Scientist: How does a nanobody grip a surface that mixes exposed hydrophobic side chains with charged ones, spread over helices and a loop? The target is a bacterial OmpA-like domain-containing protein.

Target: MIHFDFDRAILRPGDVQVLDEKLPILRDNPQLRIRVAGNCDERGSDEYNLALGNRRAITAKQYLVAHGIDASRIEVVSYGKEKPIDPGHNEEAWAKDRNDQFENLSTNVVLR

Starting nanobody: QVQLQESGGGLVQAGGSLRLSCAASGSIVSDLVVGWYRQAPGKQRELVAHSFPDGTTIYADSVKGRFTISRDNAKNTVYLQMNSLKPEDTAVYYCNAWYNRPDRPFKIYWGQGTQVTVSS

Structure prediction before any mutation:
């Protein structure tokens, strides 16, 4: 899982490291397909956050594709603000809710 | 467009040192995330180090403590200081760069590479 600052879809240094750690797993398992699910905290309209979540997922996908992963192996989806990890109304909760989650679409491979 | 030129590669004995340079043009290096990667014969390209505009650096575990990435904004150049070199470090070394900014399209620019050969 990677996280974002408020109203941003840019990669933090620690999250670039998380993506870099996924690259050898994806390269070593060419059958592995993943979904990147972009999520937002509660602030803003549903429509705005659907678009922001989509940008977050696309940014992570673009990083992996630029490093040689076939784009067809990576699906993107946005849940906007509909799936909070923490439903609280404070920065601690919102920091958790601003994320991309990496879902394994292949039943026989562990994504770490 | 951003253009990157690596230099400083060569042949060195194990235990030796080299400094690689990644000179940028078409943008100021202070706007860019810059990374060093390497590819050994028959292997996939792998991360060596990242340098972020805010001063954050990230290293692959295999090079921590031996390699140091640094910036010289006045020369528009990023360096990779490689100490205590091992034969396993033999590879073509590439730099890349990208804007980590909301007002720029996402694109990674790659250099042409410089060969590093570490003899035992």
């Amino acid at each position: 899982m990677i996280h974002f600052d408020f109203d941003r879809a840019i990669l933090r240094p620690g999250d670039v490291q998380v993506l870099d750690e996924k690259l050898p797993i994806l390269r070593d398992n060419p059958q592995l397909r993943i979904r990147v699910a972009g999520n937002c905290d509660e602030r803003g309209s549903d429509e705005y956050n659907l678009a922001l979540g989509n940008r977050r997922a696309i940014t992570a996908k673009q990083y992996l594709v630029a490093h040689g992963i076939d784009a067809s192996r990576i699906e993107v989806v946005s849940y906007g603000k509909e799936k909070p990890i923490d439903p609280g109304h404070n920065e601690e909760a919102w920091a958790k809710d601003r994320n991309d989650q990496f879902e394994n679409l292949s039943t026989n491979v562990v994504l770490r | 467009q951003v253009q990157l030129q690596e230099s400083g590669g060569g042949l060195v004995q194990a235990g030796g040192s080299l400094r690689l340079s990644c000179a940028a043009s078409g943008s100021i290096v202070s706007d860019l995330v810059v990374g060093w990667y390497r590819q050994a014969p028959g292997k996939q390209r792998e991360l060596v180090a990242h340098s972020f505009p805010d001063g954050t650096t990230i290293y692959a575990d295999s090079v921590k403590g031996r390699f140091t990435i640094s910036r010289d904004n006045a020369k528009n150049t990023v360096y990779l200081q490689m100490n205590s070199l091992k034969p396993e470090d033999t590879a073509v070394y590439y730099c890349n760069a990208w804007y980590n900014r909301p007002d720029r399209p996402f694109k990674i620019y790659w250099g042409q590479g410089t060969q590093v050969t570490v003899s035992s």

Colleague: It has to cover nonpolar patches without burying unpaired charges. All the structures and outcomes here are predictions, untested by experiment. Numbering runs sequentially along each chain, not by an antibody scheme. Changed residues are the binder's, and the partners they touch are the target's.

Scientist: In CDR2, Phe52 lies against Pro13 and Val16, and Ile58 against Pro13 and Gln17. In CDR3, Ile108 meets Ala66 and His67. What does Phe52His+Ile58Leu+Ile108Pro do?

Colleague: It scores far below the starting sequence, with no reliable binding arrangement. Histidine is more polar and proline constrains the backbone, but their effects can't be separated.

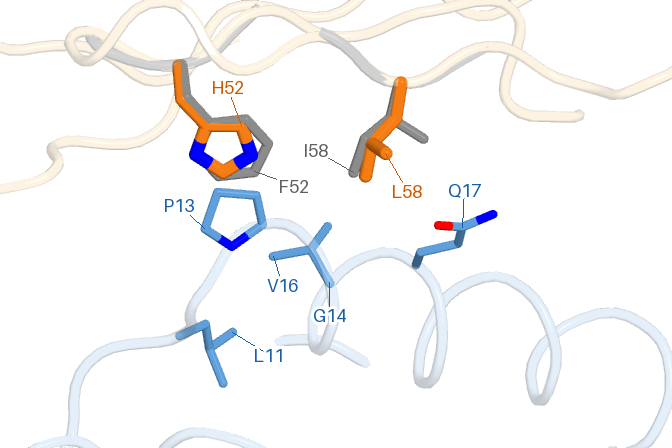
Phe52His and Ile58Leu overlaid on the starting pose near target Pro13, Val16 and Gln17, with old side chains gray, new ones orange and target residues blue. These views use one predicted model apiece and draw its polar contacts as dashes; the text follows the consensus of the predictions, so the two can differ.

Scientist: And Phe52Trp+Ile58Thr+Ile108Met, at the same positions?

Colleague: The modelled interface improves, and this becomes the parent sequence. Trp52 adds Leu11 and Arg12 to its partners, Met108 adds Tyr63, and Thr58 only grazes Pro13. Binder Tyr37 gains a hydrogen bond to Tyr63, while binder His50 loses one to Asp20. The larger ring's coverage may help, though the changes come together.

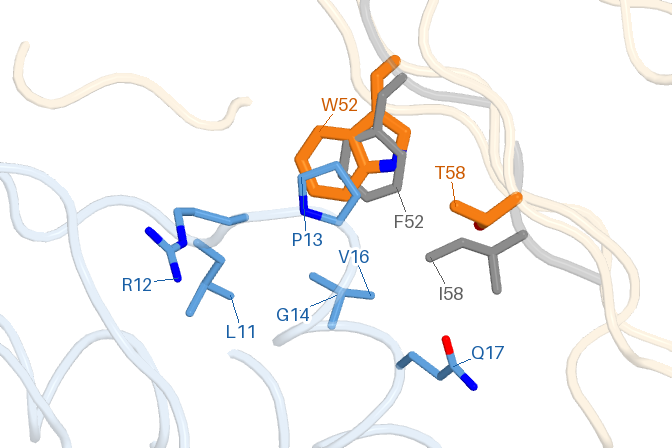
Phe52Trp and Ile58Thr beside target Leu11, Arg12, Pro13 and Val16.

Scientist: In CDR3, Asn100 touches Ile10 and Leu11 and hydrogen-bonds to the Leu11 backbone. Asn96 brushes His67, and Arg101 brushes Ile10. What about Asn96Thr+Asn100Ser+Arg101Lys?

Colleague: Predicted binding weakens sharply, and no dependable pose emerges. Serine may be too short to make that backbone bond.

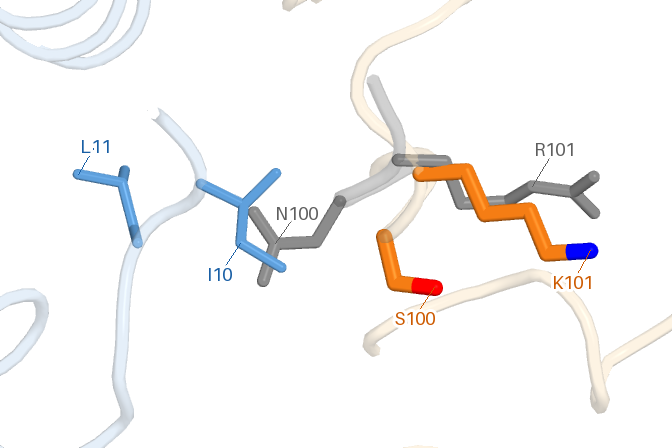
Asn100Ser and Arg101Lys overlaid on the parent pose by target Ile10 and Leu11.

Scientist: Met108 covers Tyr63, Ala66 and His67. Does Met108Ile matter?

Colleague: It scores about level with the parent sequence, which stays. Isoleucine keeps Ala66 and His67 but drops Tyr63, so that contact seems dispensable. The earlier gain probably came from CDR2.

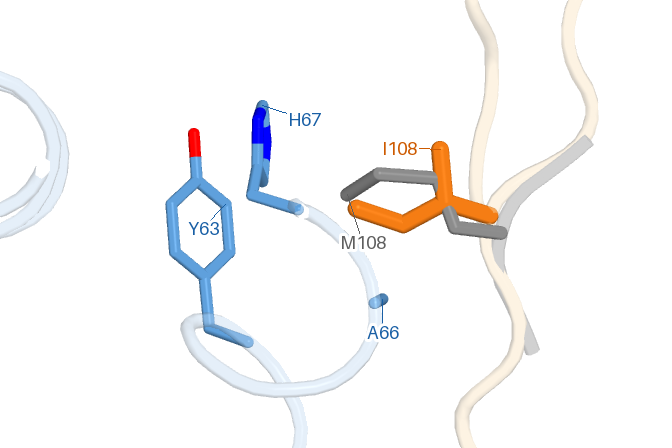
Met108Ile against target Tyr63, Ala66 and His67.

Scientist: Asn100Phe+Phe106Asp changes the backbone-bonding asparagine and a CDR3 ring resting on Gln62, Tyr63 and Ala66. How does it fare?

Colleague: It is predicted to destabilize the complex severely, leaving the pose uncertain. Phenylalanine's side chain can't form that hydrogen bond, and aspartate puts charge where a ring sat. Either could be costly.

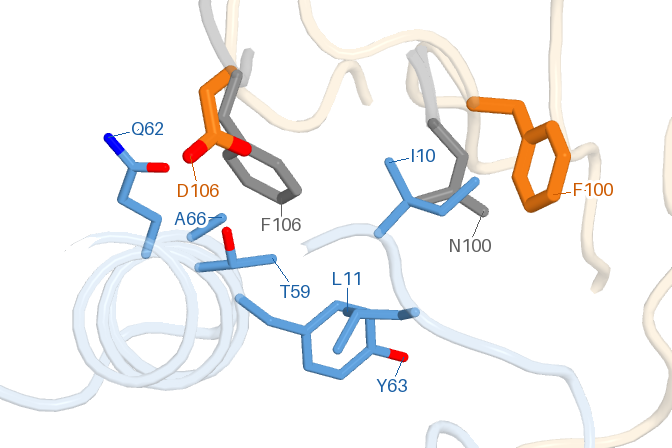
Phe106Asp and Asn100Phe overlaid on the parent pose near target Ile10, Leu11, Gln62 and Tyr63.

Scientist: Pro102, in CDR3, only skims Arg8 and Ile10. What happens with Pro102Glu?

Colleague: This change is predicted to strengthen binding and is carried forward. Glu102 lies along Arg8, Ala9 and Ile10, forms salt bridges with Arg8 and Arg55, and hydrogen-bonds to the Ala9 backbone. A carboxylate apparently suits this positive corner. Binder Arg45 also gains a hydrogen bond to the His67 backbone.

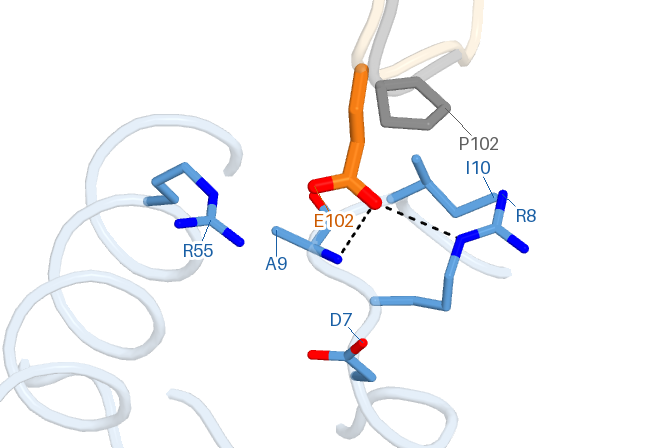
Pro102Glu among target Arg8, Ala9, Ile10 and Arg55.

Scientist: Thr56 in CDR2 touches Pro13, Trp98 in CDR3 spans Leu11, Val16 and Tyr63, and Asn100 still bonds to Leu11. What of Thr56Leu+Trp98Tyr+Asn100Asp?

Colleague: The modelled interface deteriorates greatly, with no credible placement. Tyrosine may underfill the space between the helices, and aspartate lacks asparagine's side-chain hydrogen-bond donor.

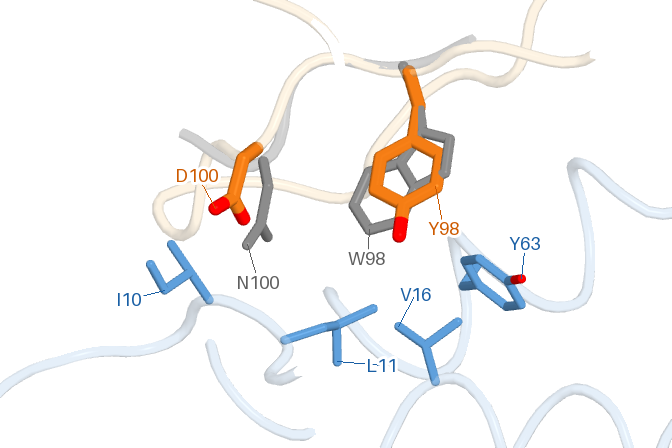
Trp98Tyr and Asn100Asp overlaid on the parent pose by target Ile10, Leu11, Val16 and Tyr63.

Scientist: Trp98Arg+Glu102Trp+Phe106Tyr replaces that same tryptophan, the arginines' partner, and the ring on Gln62 and Tyr63. Where does it land?

Colleague: Far below the parent sequence, without a trustworthy pose. Plausibly, charge is unwelcome on the hydrophobic patch and the salt bridges are missed.

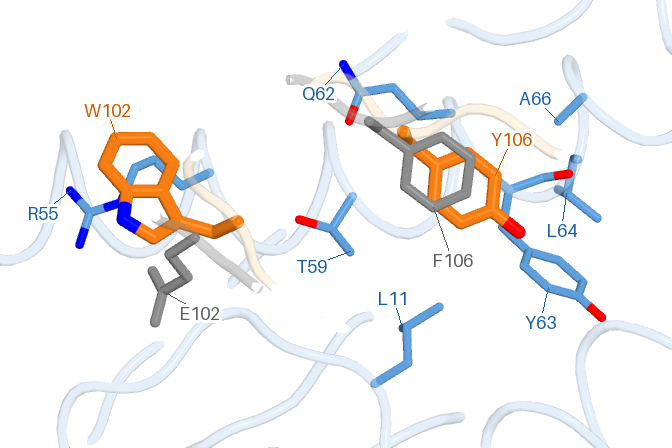
Glu102Trp and Phe106Tyr overlaid on the parent pose near target Arg55, Gln62 and Tyr63.

Scientist: Trp52 now covers Arg12, Pro13 and Val16, and Phe106 remains on Gln62 and Tyr63. How about Trp52Tyr+Phe106His?

Colleague: The pair is predicted to weaken binding. Tyr52 loses Arg12. His106 meets Thr59 and hydrogen-bonds to Gln62, but leaves Tyr63. The new bond may not repay the lost packing.

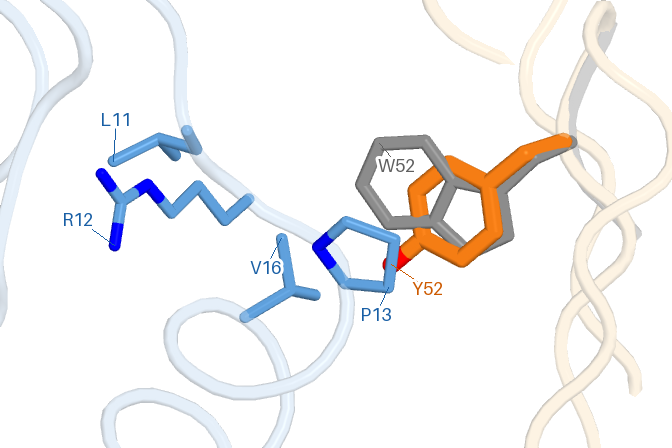
Trp52Tyr beside target Arg12, Pro13 and Val16.

Scientist: Phe106 and Met108 both touch Tyr63. What follows from Phe106Gln+Met108Leu?

Colleague: The modelled interface deteriorates. Gln106 keeps only Tyr63, Leu108 keeps Ala66 and His67, and binder Glu102 loses its bridge to Arg55. Since isoleucine is tolerated at 108, the missing ring is the likelier cause.

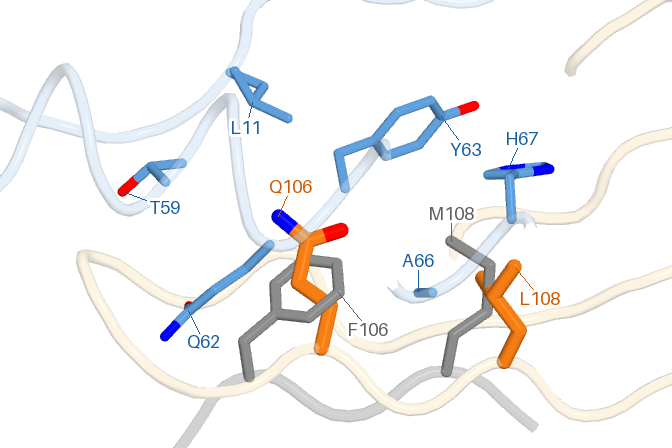
Phe106Gln and Met108Leu facing target Gln62, Tyr63, Ala66 and His67.

Scientist: His50 in CDR2 lightly touches Val16, Asp20 and Tyr63. What if it changes along with the salt-bridging glutamate and the ring on Gln62 and Tyr63, in His50Trp+Glu102Leu+Phe106Leu?

Colleague: That candidate scores far below the parent sequence and finds no convincing pose. Leucine can't pair with arginine, and tryptophan may crowd position 50.

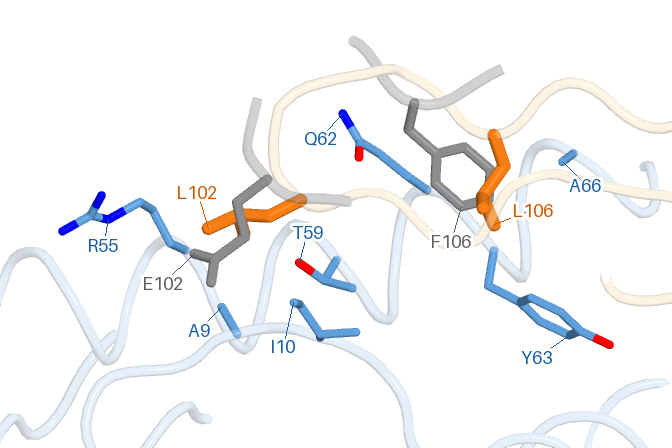
Glu102Leu and Phe106Leu near target Arg55, Gln62 and Tyr63.

Scientist: Thr56 sits against Pro13. What does Thr56Val do?

Colleague: Predicted binding is essentially unchanged, so threonine stays. The similarly shaped valine also touches Pro13, suggesting the hydroxyl matters little.

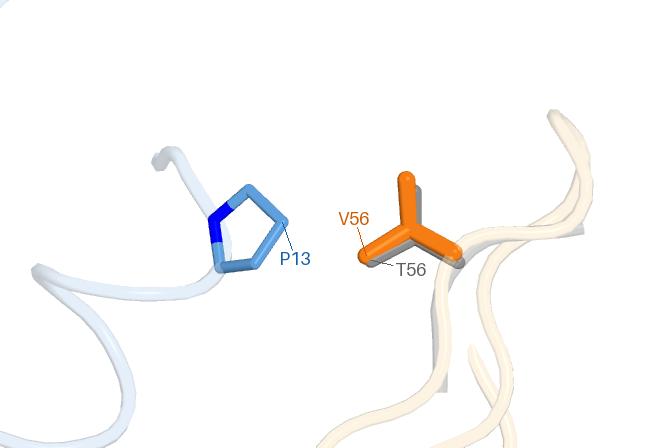
Thr56Val next to target Pro13.

Scientist: Then Thr56Val+Arg101Ser+Phe106Tyr, where the old residues meet Pro13, the edge of Ile10, and Gln62 and Tyr63, respectively?

Colleague: This is predicted to destabilize the complex. Val56 and Ser101 keep those contacts, and Tyr106 adds Ala66. Binder Arg45 loses its backbone bond to His67, but also an unfavorable closeness to Arg27. The contacts offer no clear explanation.

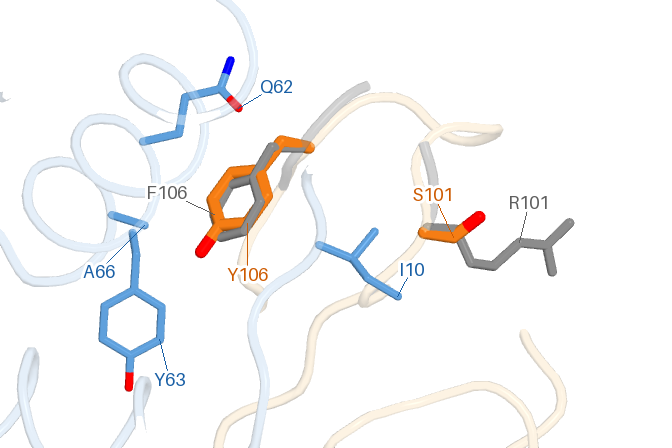
Phe106Tyr and Arg101Ser near target Ile10, Gln62, Tyr63 and Ala66.

Scientist: Glu102Tyr+Phe106Gly alters the residues facing Arg8 and Arg55, and Gln62 and Tyr63. What's the prediction?

Colleague: Much weaker binding is expected, with no well-defined pose. Losing the charge, the ring or both could account for it.

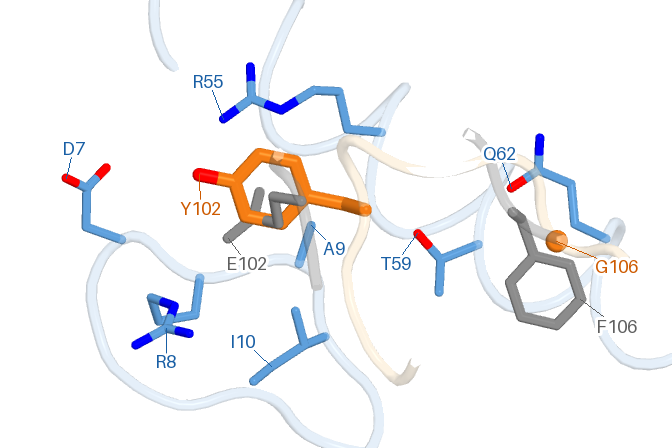
Glu102Tyr and Phe106Gly overlaid on the parent pose by target Arg8, Arg55 and Gln62.

Scientist: Binder Tyr59, in CDR2, has no consistent target contact, while Phe106 has Gln62 and Tyr63. What about Tyr59His+Phe106Tyr?

Colleague: It scores above the parent sequence and replaces it. Tyr106 extends to the target's Leu11 and Thr59, and His59 just brushes Gln17. Binder Leu47 gains Gln17 and binder Thr58 settles against Pro13, although binder Trp98 loses Leu11. Broader packing may explain the gain, but Phe106Tyr also appears in poorer candidates, so it can't take sole credit.

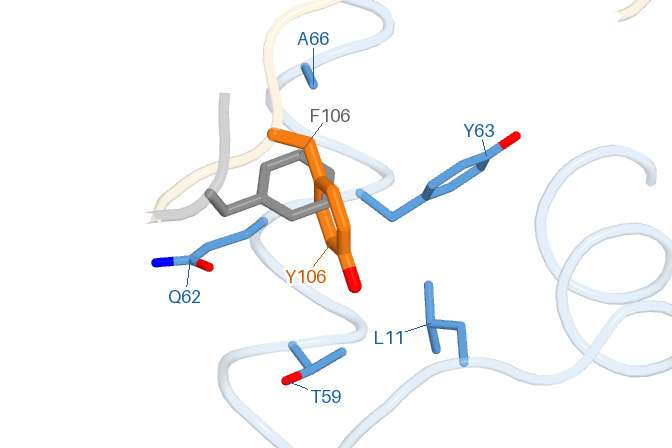
Phe106Tyr among target Leu11, Thr59, Gln62 and Tyr63.

Scientist: Beside that tyrosine, Pro105 grazes Gln62. How does Pro105Gly+Tyr106Phe compare?

Colleague: The modelled interface deteriorates. Gly105 makes no lasting contact, Phe106 trades Leu11 and Thr59 for Ala66, and binder Glu102 loses its bridge to Arg8. A more flexible CDR3, the missing hydroxyl or both may be responsible.

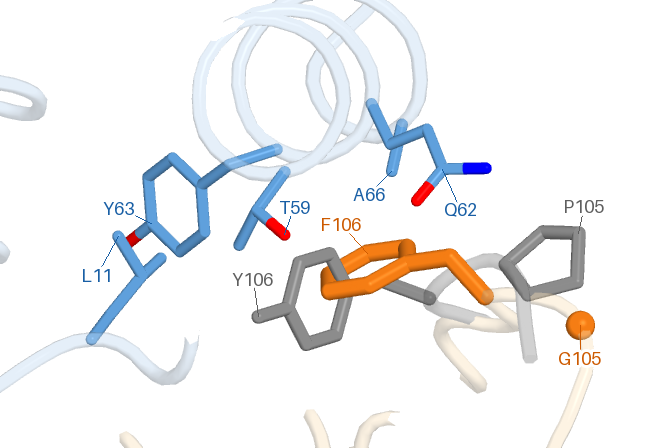
Tyr106Phe and Pro105Gly near target Leu11, Thr59, Gln62 and Ala66.

Scientist: Met108 still lies across Tyr63, Ala66 and His67. And Met108Asn?

Colleague: It is predicted to weaken binding greatly. Asn108 retains only Ala66. Since isoleucine does about as well as methionine, this spot seems to need nonpolar bulk reaching His67.

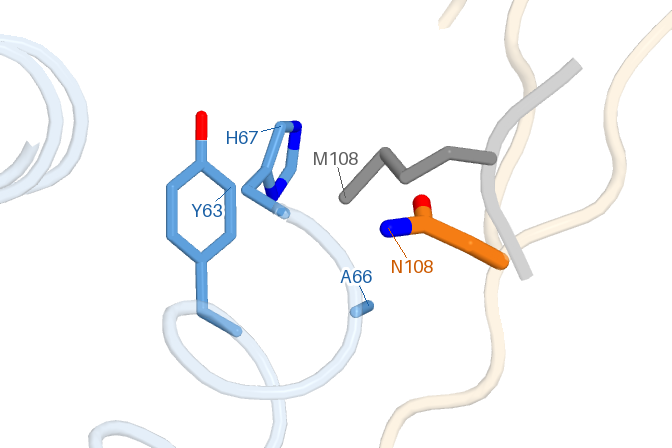
Met108Asn beside target Tyr63, Ala66 and His67.

Scientist: Which design comes out best overall?

Colleague: The one carrying Phe52Trp+Ile58Thr+Tyr59His+Pro102Glu+Phe106Tyr+Ile108Met. It scores far above the start, and its interface is predicted with confidence.

Final nanobody: QVQLQESGGGLVQAGGSLRLSCAASGSIVSDLVVGWYRQAPGKQRELVAHSWPDGTTTHADSVKGRFTISRDNAKNTVYLQMNSLKPEDTAVYYCNAWYNREDRPYKMYWGQGTQVTVSS

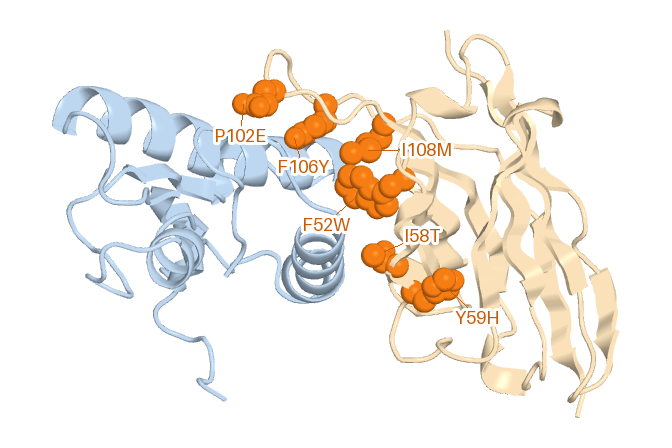
The whole final complex, target pale blue and binder pale orange, with side chains that differ from the start as orange spheres.

Scientist: So what does this target want from a binder?

Colleague: The predictions most clearly favor an acidic residue at 102, facing the target's Arg8, and a sizeable hydrophobic one at 108, over Ala66 and His67. With less certainty, they favor tryptophan at 52 over Pro13 and Val16, and tyrosine or phenylalanine at 106 against Gln62 and Tyr63. Position 56 accepts threonine or valine.

They also favor keeping Trp98 on Val16 and Tyr63, and Asn100 bonded to the Leu11 backbone, though neither is changed alone. Binder Tyr37 and His50 hydrogen-bond to Asp20 in the final model, and the framework's Gln44, Leu47 and Trp110 extend the interface. The predictions argue against a short polar side chain at 108, and against combinations that remove the charge at 102 or shrink the rings at 52, 98 and 106.